The target is a metalloregulator ArsR/SmtB family transcription factor from Thermodesulfobacteriaceae.

Target sequence: MDLIRLTKVLKALSDPTRLEIVALLSFRPHCVCELVNIIGFSQPTISRHLQVLTDAGITSFEKSKFFIIYKLSPKDEFTHKILDTLLEELKKQGLYDEIISKTTPNSQFLFQSLKTNTLKEGGSA

Starting nanobody, numbered sequentially along the chain: QVQLQESGGGLVQPGGSLRLSCAASGTTISKKFMGWYRQAPGKERELVASIYADGFIEYAESVEGRFTISRDNVKNTLYLQMNSLKPEDTAMYYCRDMISGSWGQGTQVTVSS

This is the structural model for those sequences.
């Protein structure tokens, strides 16, 4: 990890909207349309934030026929550690629960729009 | 500080079943992004199954329909139920906290006739 890479990760996380996106993606994968609905900014704005996070090696995406699905995907040990620290702080301050309360409860409709066979919630735990 | 301990591996014949367990300490797994990986000899570790904080699950195509990831919030334990096992499932299986990047020590699964 050089200084440029480290700075890029820190800059990517120094924004309230991108912190909200990180929390939402730790909760489950999302398409851009879902993030727009949850956060309330325009689609170009959300897409720009996602590009910053992806370029920093914090998120990745995959195409599922008609949708681009974003996931939390830290590329290195430092990014893992900073995300872990960040998410624990958001939980401690009550901010994590506030952010995820904006999601639709475990929507099977959203999973069906992904059009994959890896769909269901894990068991009845 | 996060500690993950896998168990439940062993030798099994093709078509058999095993249930892997991952006991966690220093963290609560009930609303965390967790995963199972495996590493066959000479290959890289690959994601087998993951479960997100809200319960969303993903499987590798090679195991979908045969493996089931789950967790027990009371026991703070992650599970991998492996059915219809094939020789190509032979690998060291690892539990992972997908956020912190922490790994368990692994448990060996060997599928051999």

All structures and binding outcomes here come from computational prediction, and none has been measured.

What does Ala53→Pro do in the nanobody's CDR2, where alanine rests against target Phe27 and shares a backbone hydrogen bond with it? Predicted binding is improved, and this mutant becomes the current lead. The binder shifts, and proline gives up the hydrogen bond but touches both Ser26 and Phe27 of the target. Its ring may repay the loss by fitting the surface better and stiffening the loop.

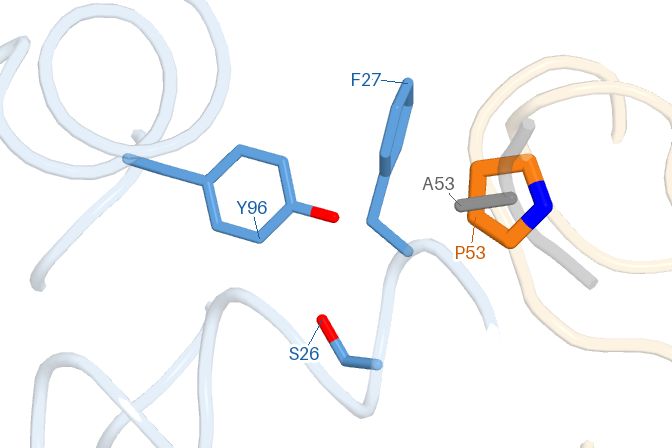
Ala53→Pro, with the old side chain in gray, the new one in orange, and target Ser26, Phe27 and Tyr96 in blue. Here and below, any dashes link polar atoms that lie close in one sampled model; the text goes by what most predictions agree on, which may be fewer bonds.

Binder Ser100, in CDR3, lies against Asp84 on a target helix. How does Ser100→Gln fare? Predicted affinity decreases, so serine stays. Glutamine still meets Asp84, while the binder moves and its Ile99 reaches target Leu72. The longer side chain may be awkward to accommodate, though the contacts show no obvious penalty.

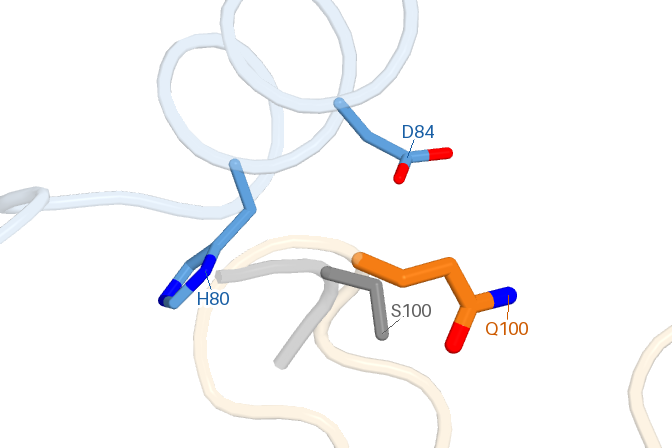
Ser100→Gln beside target His80 and Asp84.

What follows from Pro53→Lys/Asp54→His in CDR2? The proline touches target Ser26 and Phe27, while the aspartate lies against target Phe27 and Arg28, with a salt bridge to Arg28 and a hydrogen bond to Gln108. The pair is predicted to weaken binding greatly and is dropped. No reliable placement of the binder emerges, so new contacts are unknown. Removing an acid and adding a positive charge near Arg28 could be unfavorable, as could losing the proline ring, but the effects cannot be separated.

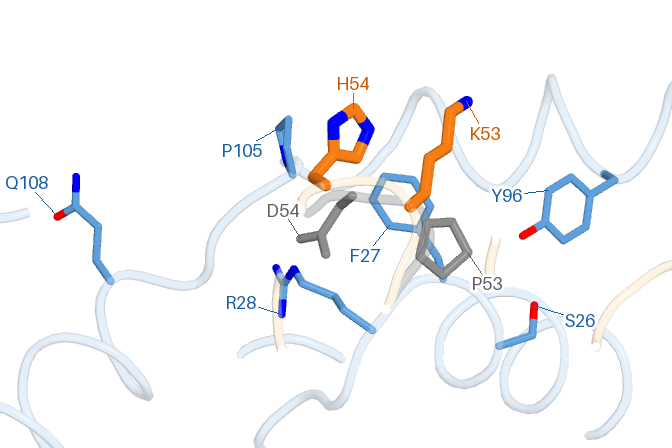
Pro53→Lys/Asp54→His with target Ser26, Phe27, Arg28 and Gln108.

What about Asp54→Ser alone, replacing the same partner of target Arg28 and Gln108? Predicted affinity increases, and Ser54 joins Pro53 in the current lead. In a shifted pose, the salt bridge and the Gln108 bond are gone. Serine instead hydrogen bonds to the backbone of target Phe27 through both its own backbone and its hydroxyl, and nestles against Phe27, Arg28 and Pro105. Binder Phe56 also reaches target Leu110, and binder Glu58 moves away from the like charge of target Glu62. A small hydrogen bond donor seems to suit this spot better than an acid.

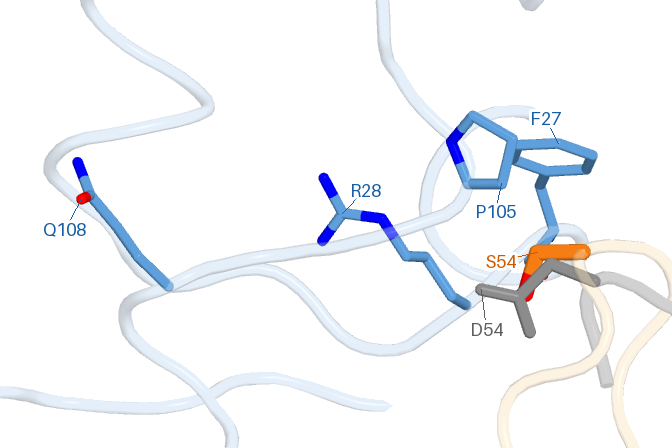
Asp54→Ser among target Phe27, Arg28, Pro105 and Gln108.

Glu58 in the binder's CDR2 forms a salt bridge with Lys71 on a target strand. What is the effect of Glu58→Trp? Predicted binding is reduced, and glutamate is retained. The binder repositions, with tryptophan only grazing target Leu114. The large ring apparently finds too little surface to make up for the lost charge pair.

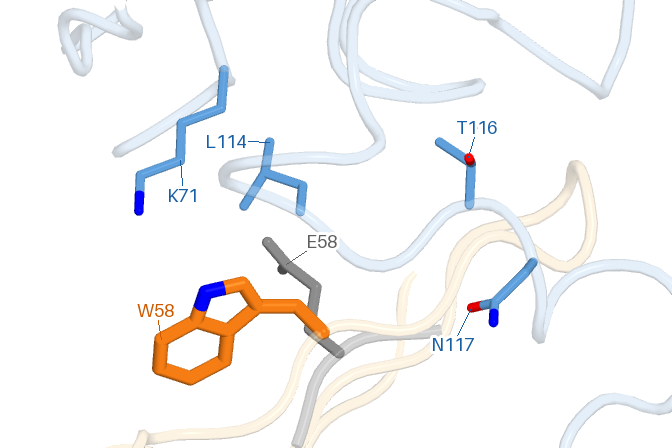
Glu58→Trp with target Lys71, Leu114, Thr116 and Asn117.

How does Pro53→Leu/Ser54→Phe compare, given that proline contacts target Ser26 and Phe27 and serine bonds to the Phe27 backbone? Predicted affinity decreases sharply, and the current lead stands. The complex cannot be modelled with confidence. Plausibly the bulkier side chains crowd a close-fitting turn that has also lost its rigid ring and its hydroxyl, although neither mutation can be blamed individually.

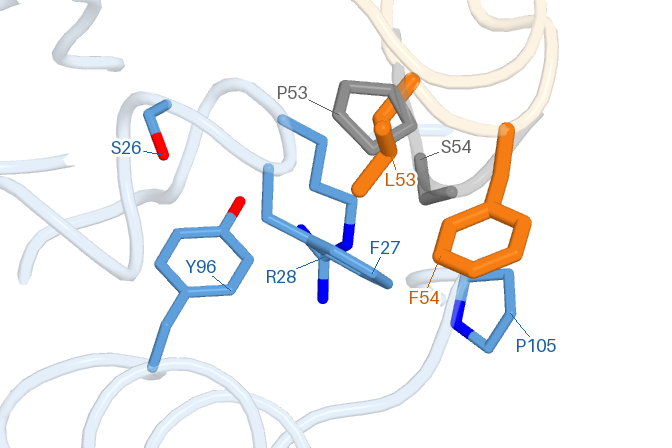
Pro53→Leu/Ser54→Phe near target Ser26, Phe27, Arg28 and Pro105.

In CDR1, binder Lys31 hydrogen bonds through its backbone to target Lys91. What happens with Lys31→Gly? Predicted binding is essentially unchanged, and the mutant is not adopted. Glycine only brushes Lys91, and neighboring binder Lys32 loses its salt bridge to target Asp84. Removing a positive charge near Lys91 may offset these losses, or the side chain may simply contribute little.

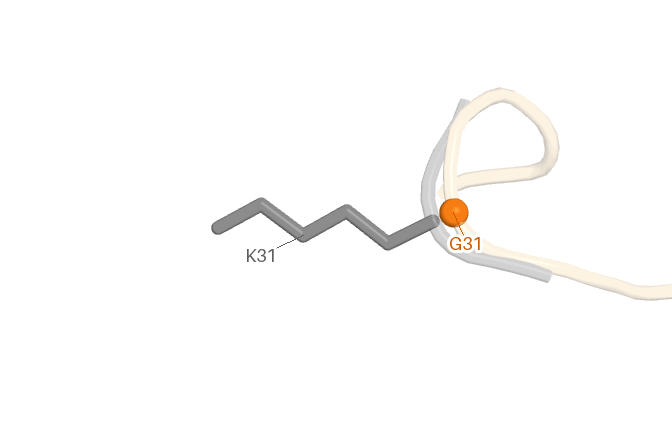
Lys31→Gly, with no target residue near enough to be drawn.

Binder Phe56 in CDR2 leans on target Pro29 and Leu110. Binder Ile99 in CDR3 sits against target Leu83, Asp84 and Leu87, with a backbone hydrogen bond to His80. What does Phe56→Pro/Ile99→Pro do? Predicted binding is greatly reduced, and both original residues stay. There is no trustworthy pose to inspect. The prolines remove hydrophobic bulk from separate patches and constrain the backbone, so either could be responsible.

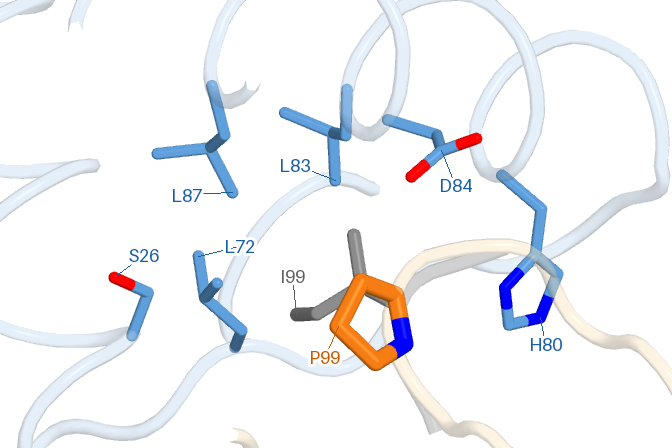
Ile99→Pro, with the mutant laid onto the earlier design's pose, beside target His80, Leu83, Asp84 and Leu87.

And Ile99→Val, at the same site along target His80, Leu83, Asp84 and Leu87? Predicted affinity holds about steady, so the current lead keeps isoleucine. Valine preserves both the backbone hydrogen bond and the packing. It is also hydrophobic and branched at the beta carbon, which suggests that isoleucine's extra carbon is dispensable.

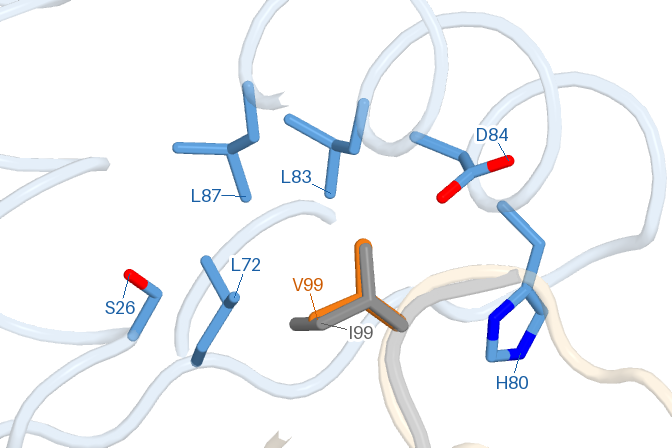
Ile99→Val against target His80, Leu83, Asp84 and Leu87.

What comes of Lys31→Gly/Phe33→Ile in CDR1, where the lysine backbone bonds to target Lys91 and the phenylalanine makes only glancing contact with target Ser26? The combination is predicted to strengthen binding, and both mutations enter the current lead. Isoleucine settles against target Ser26 and Leu72, while glycine keeps the backbone bond to Lys91. Binder Gly101 gains a backbone hydrogen bond to target His80, and binder Lys32 is no longer close to the like charge of target Lys91. In exchange, binder Ile99 leaves target Leu83, and binder Glu58 again approaches target Glu62. Since Lys31→Gly alone was neutral, a better fit by isoleucine is the likely cause, though glycine may assist it.

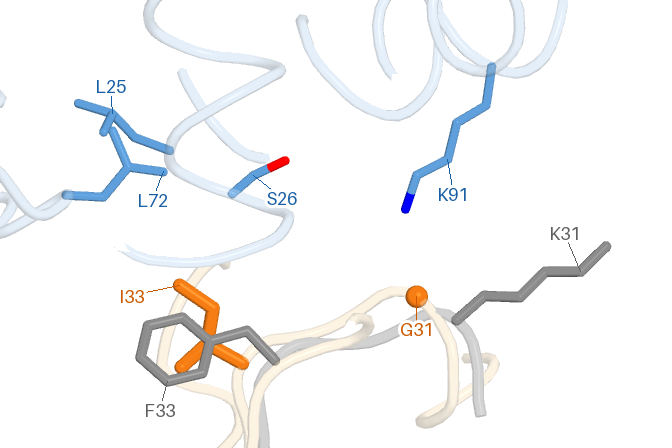
Lys31→Gly/Phe33→Ile with target Leu25, Ser26, Leu72 and Lys91.

Binder Ser100 still touches target Asp84. How does the interface respond to Ser100→Asp? Predicted binding is about the same, and serine remains. The new aspartate lies against Asp84 despite their like charges. As the pose adjusts, binder Asp97 moves away from that same target acid, and binder Gly101 loses its bond to target His80. One repulsion may roughly replace another.

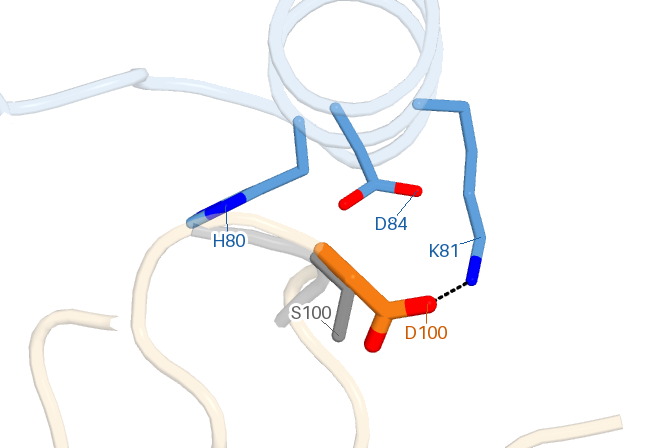
Ser100→Asp near target His80, Lys81 and Asp84.

What if the mutation at this contact with target Asp84 is Ser100→Met? There is a large decrease in predicted affinity, and the mutant is set aside. Methionine lies against target His80 instead and makes a backbone hydrogen bond to it. Meanwhile binder Arg96 loses its own bond to His80, and binder Pro53 and Ile99 lose contact with target Ser26 and Leu87, respectively. As with glutamine, a long side chain seems hard to fit here without disturbing other parts of the interface.

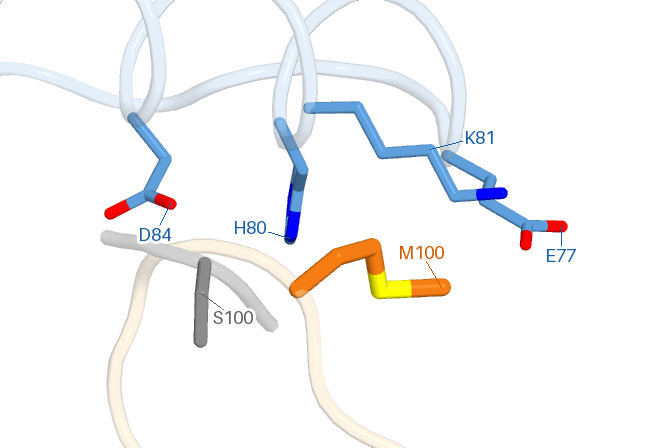
Ser100→Met with target Glu77, His80, Lys81 and Asp84.

Binder Tyr52 in CDR2 spans target Phe27, Arg28 and Pro29, and the backbone of binder Met98 in CDR3 bonds to target His80. Where does Tyr52→Ile/Met98→Thr leave the design? It is predicted to weaken binding severely, so neither mutation is kept. The binder's position is too uncertain to assign contacts. Isoleucine may fail to cover the surface that the aromatic ring did, or threonine may reshape CDR3; this mutant cannot distinguish the two.

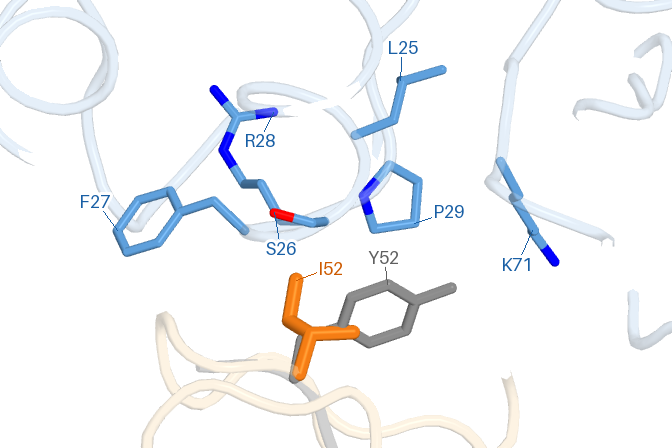
Tyr52→Ile, with the mutant laid onto the earlier design's pose, near target Phe27, Arg28 and Pro29.

What does Ser100→Thr change, adding a methyl group to the residue beside target Asp84? Predicted binding is effectively unchanged, and the current lead keeps serine. Threonine maintains the Asp84 contact, while binder Asp97 moves away from that acid. Together with aspartate, glutamine and methionine, this suggests that side chain length matters more than charge at position 100.

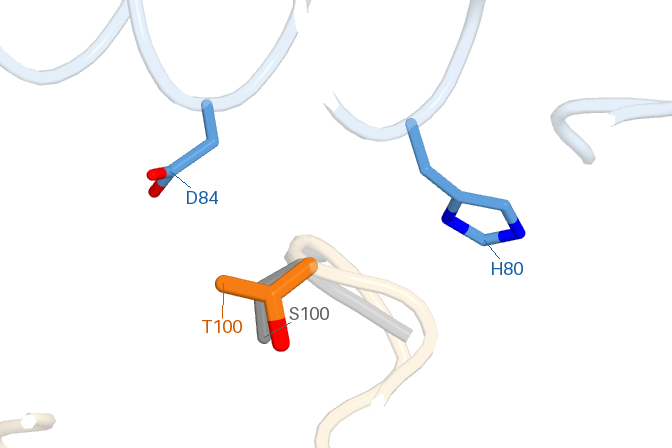
Ser100→Thr beside target His80 and Asp84.

How does Pro53→Leu/Ser54→Lys fare, replacing the proline on target Ser26 and Phe27 and the serine bonded to the Phe27 backbone? Predicted affinity decreases steeply, and the pair is discarded. In an altered pose, leucine touches target Phe27 and Tyr96, while lysine touches Phe27 and Pro105 without serine's hydrogen bonds. Binder Ile99 gains target Leu72 and Leu83, but binder Ile33 loses Leu72, and binder Gly101 loses its bond to target His80. The larger residues probably displace the turn from its close backbone pairing, though their separate roles are unresolved.

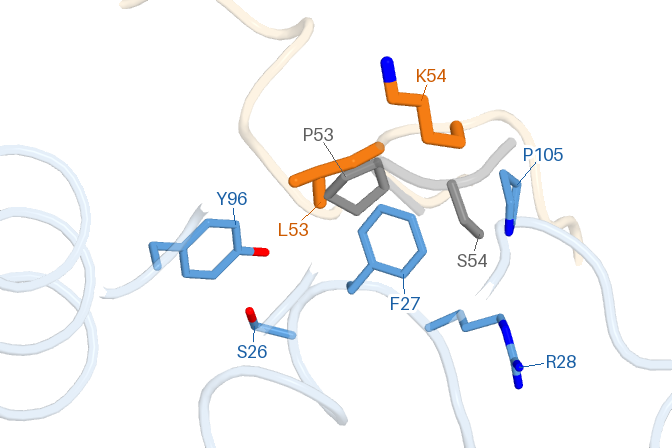
Pro53→Leu/Ser54→Lys among target Ser26, Phe27, Arg28, Tyr96 and Pro105.

Binder Met98 meets target His80 through a backbone hydrogen bond. What is the result of Met98→Pro? Predicted binding is much reduced, so methionine stays. Proline scarcely reaches His80, and the bond disappears. The binder shifts, separating its Ile33, Pro53 and Ile99 from target Leu72, Ser26 and Asp84, respectively. Proline lacks an amide hydrogen and restricts backbone angles, so it likely disrupts the CDR3 shape that supports these contacts.

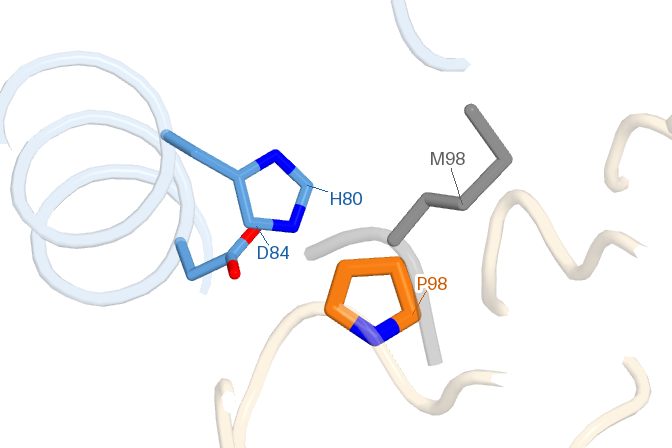
Met98→Pro, with the old binder laid onto the new pose, beside target His80 and Asp84.

The best design overall carries Lys31→Gly/Phe33→Ile/Ala53→Pro/Asp54→Ser. Its predicted binding is greatly improved over the start, and its interface is modelled with confidence.

Final sequence: QVQLQESGGGLVQPGGSLRLSCAASGTTISGKIMGWYRQAPGKERELVASIYPSGFIEYAESVEGRFTISRDNVKNTLYLQMNSLKPEDTAMYYCRDMISGSWGQGTQVTVSS

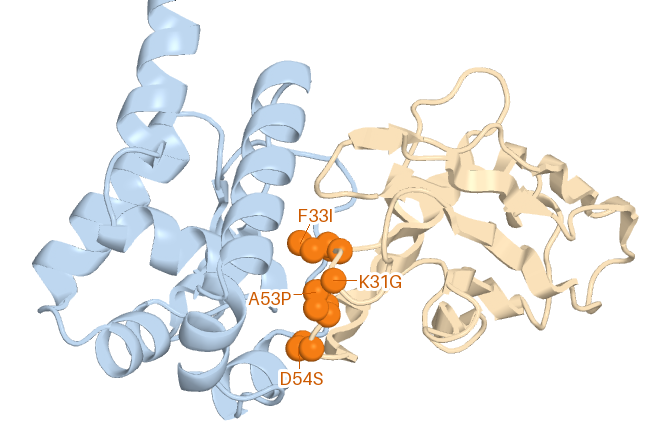
The whole final complex, with the target in pale blue, the binder in pale orange and the side chains that differ from the start as orange spheres.

The predictions favor a binder whose CDR2 fits closely around target Ser26 through Pro29. Proline suits position 53, and serine at 54 supplies hydrogen bonds to the target's Phe27 backbone. Binder Tyr52 and Phe56 flank them with aromatic packing, although neither was changed alone, and binder Glu58 pairs with target Lys71. In CDR1, a branched hydrophobic residue at 33 fits against target Ser26 and Leu72, binder Lys32 pairs with target Asp84 and Glu88, and position 31 needs no side chain.

In CDR3, the predictions favor a backbone able to hydrogen bond to target His80 alongside binder Arg96, with isoleucine or valine at 99 against target Asp84 and Leu87, and a short side chain at 100. They argue against bulky pairs at 53 and 54, tryptophan at 58, long side chains at 100, proline at 98, and prolines at 56 and 99 together.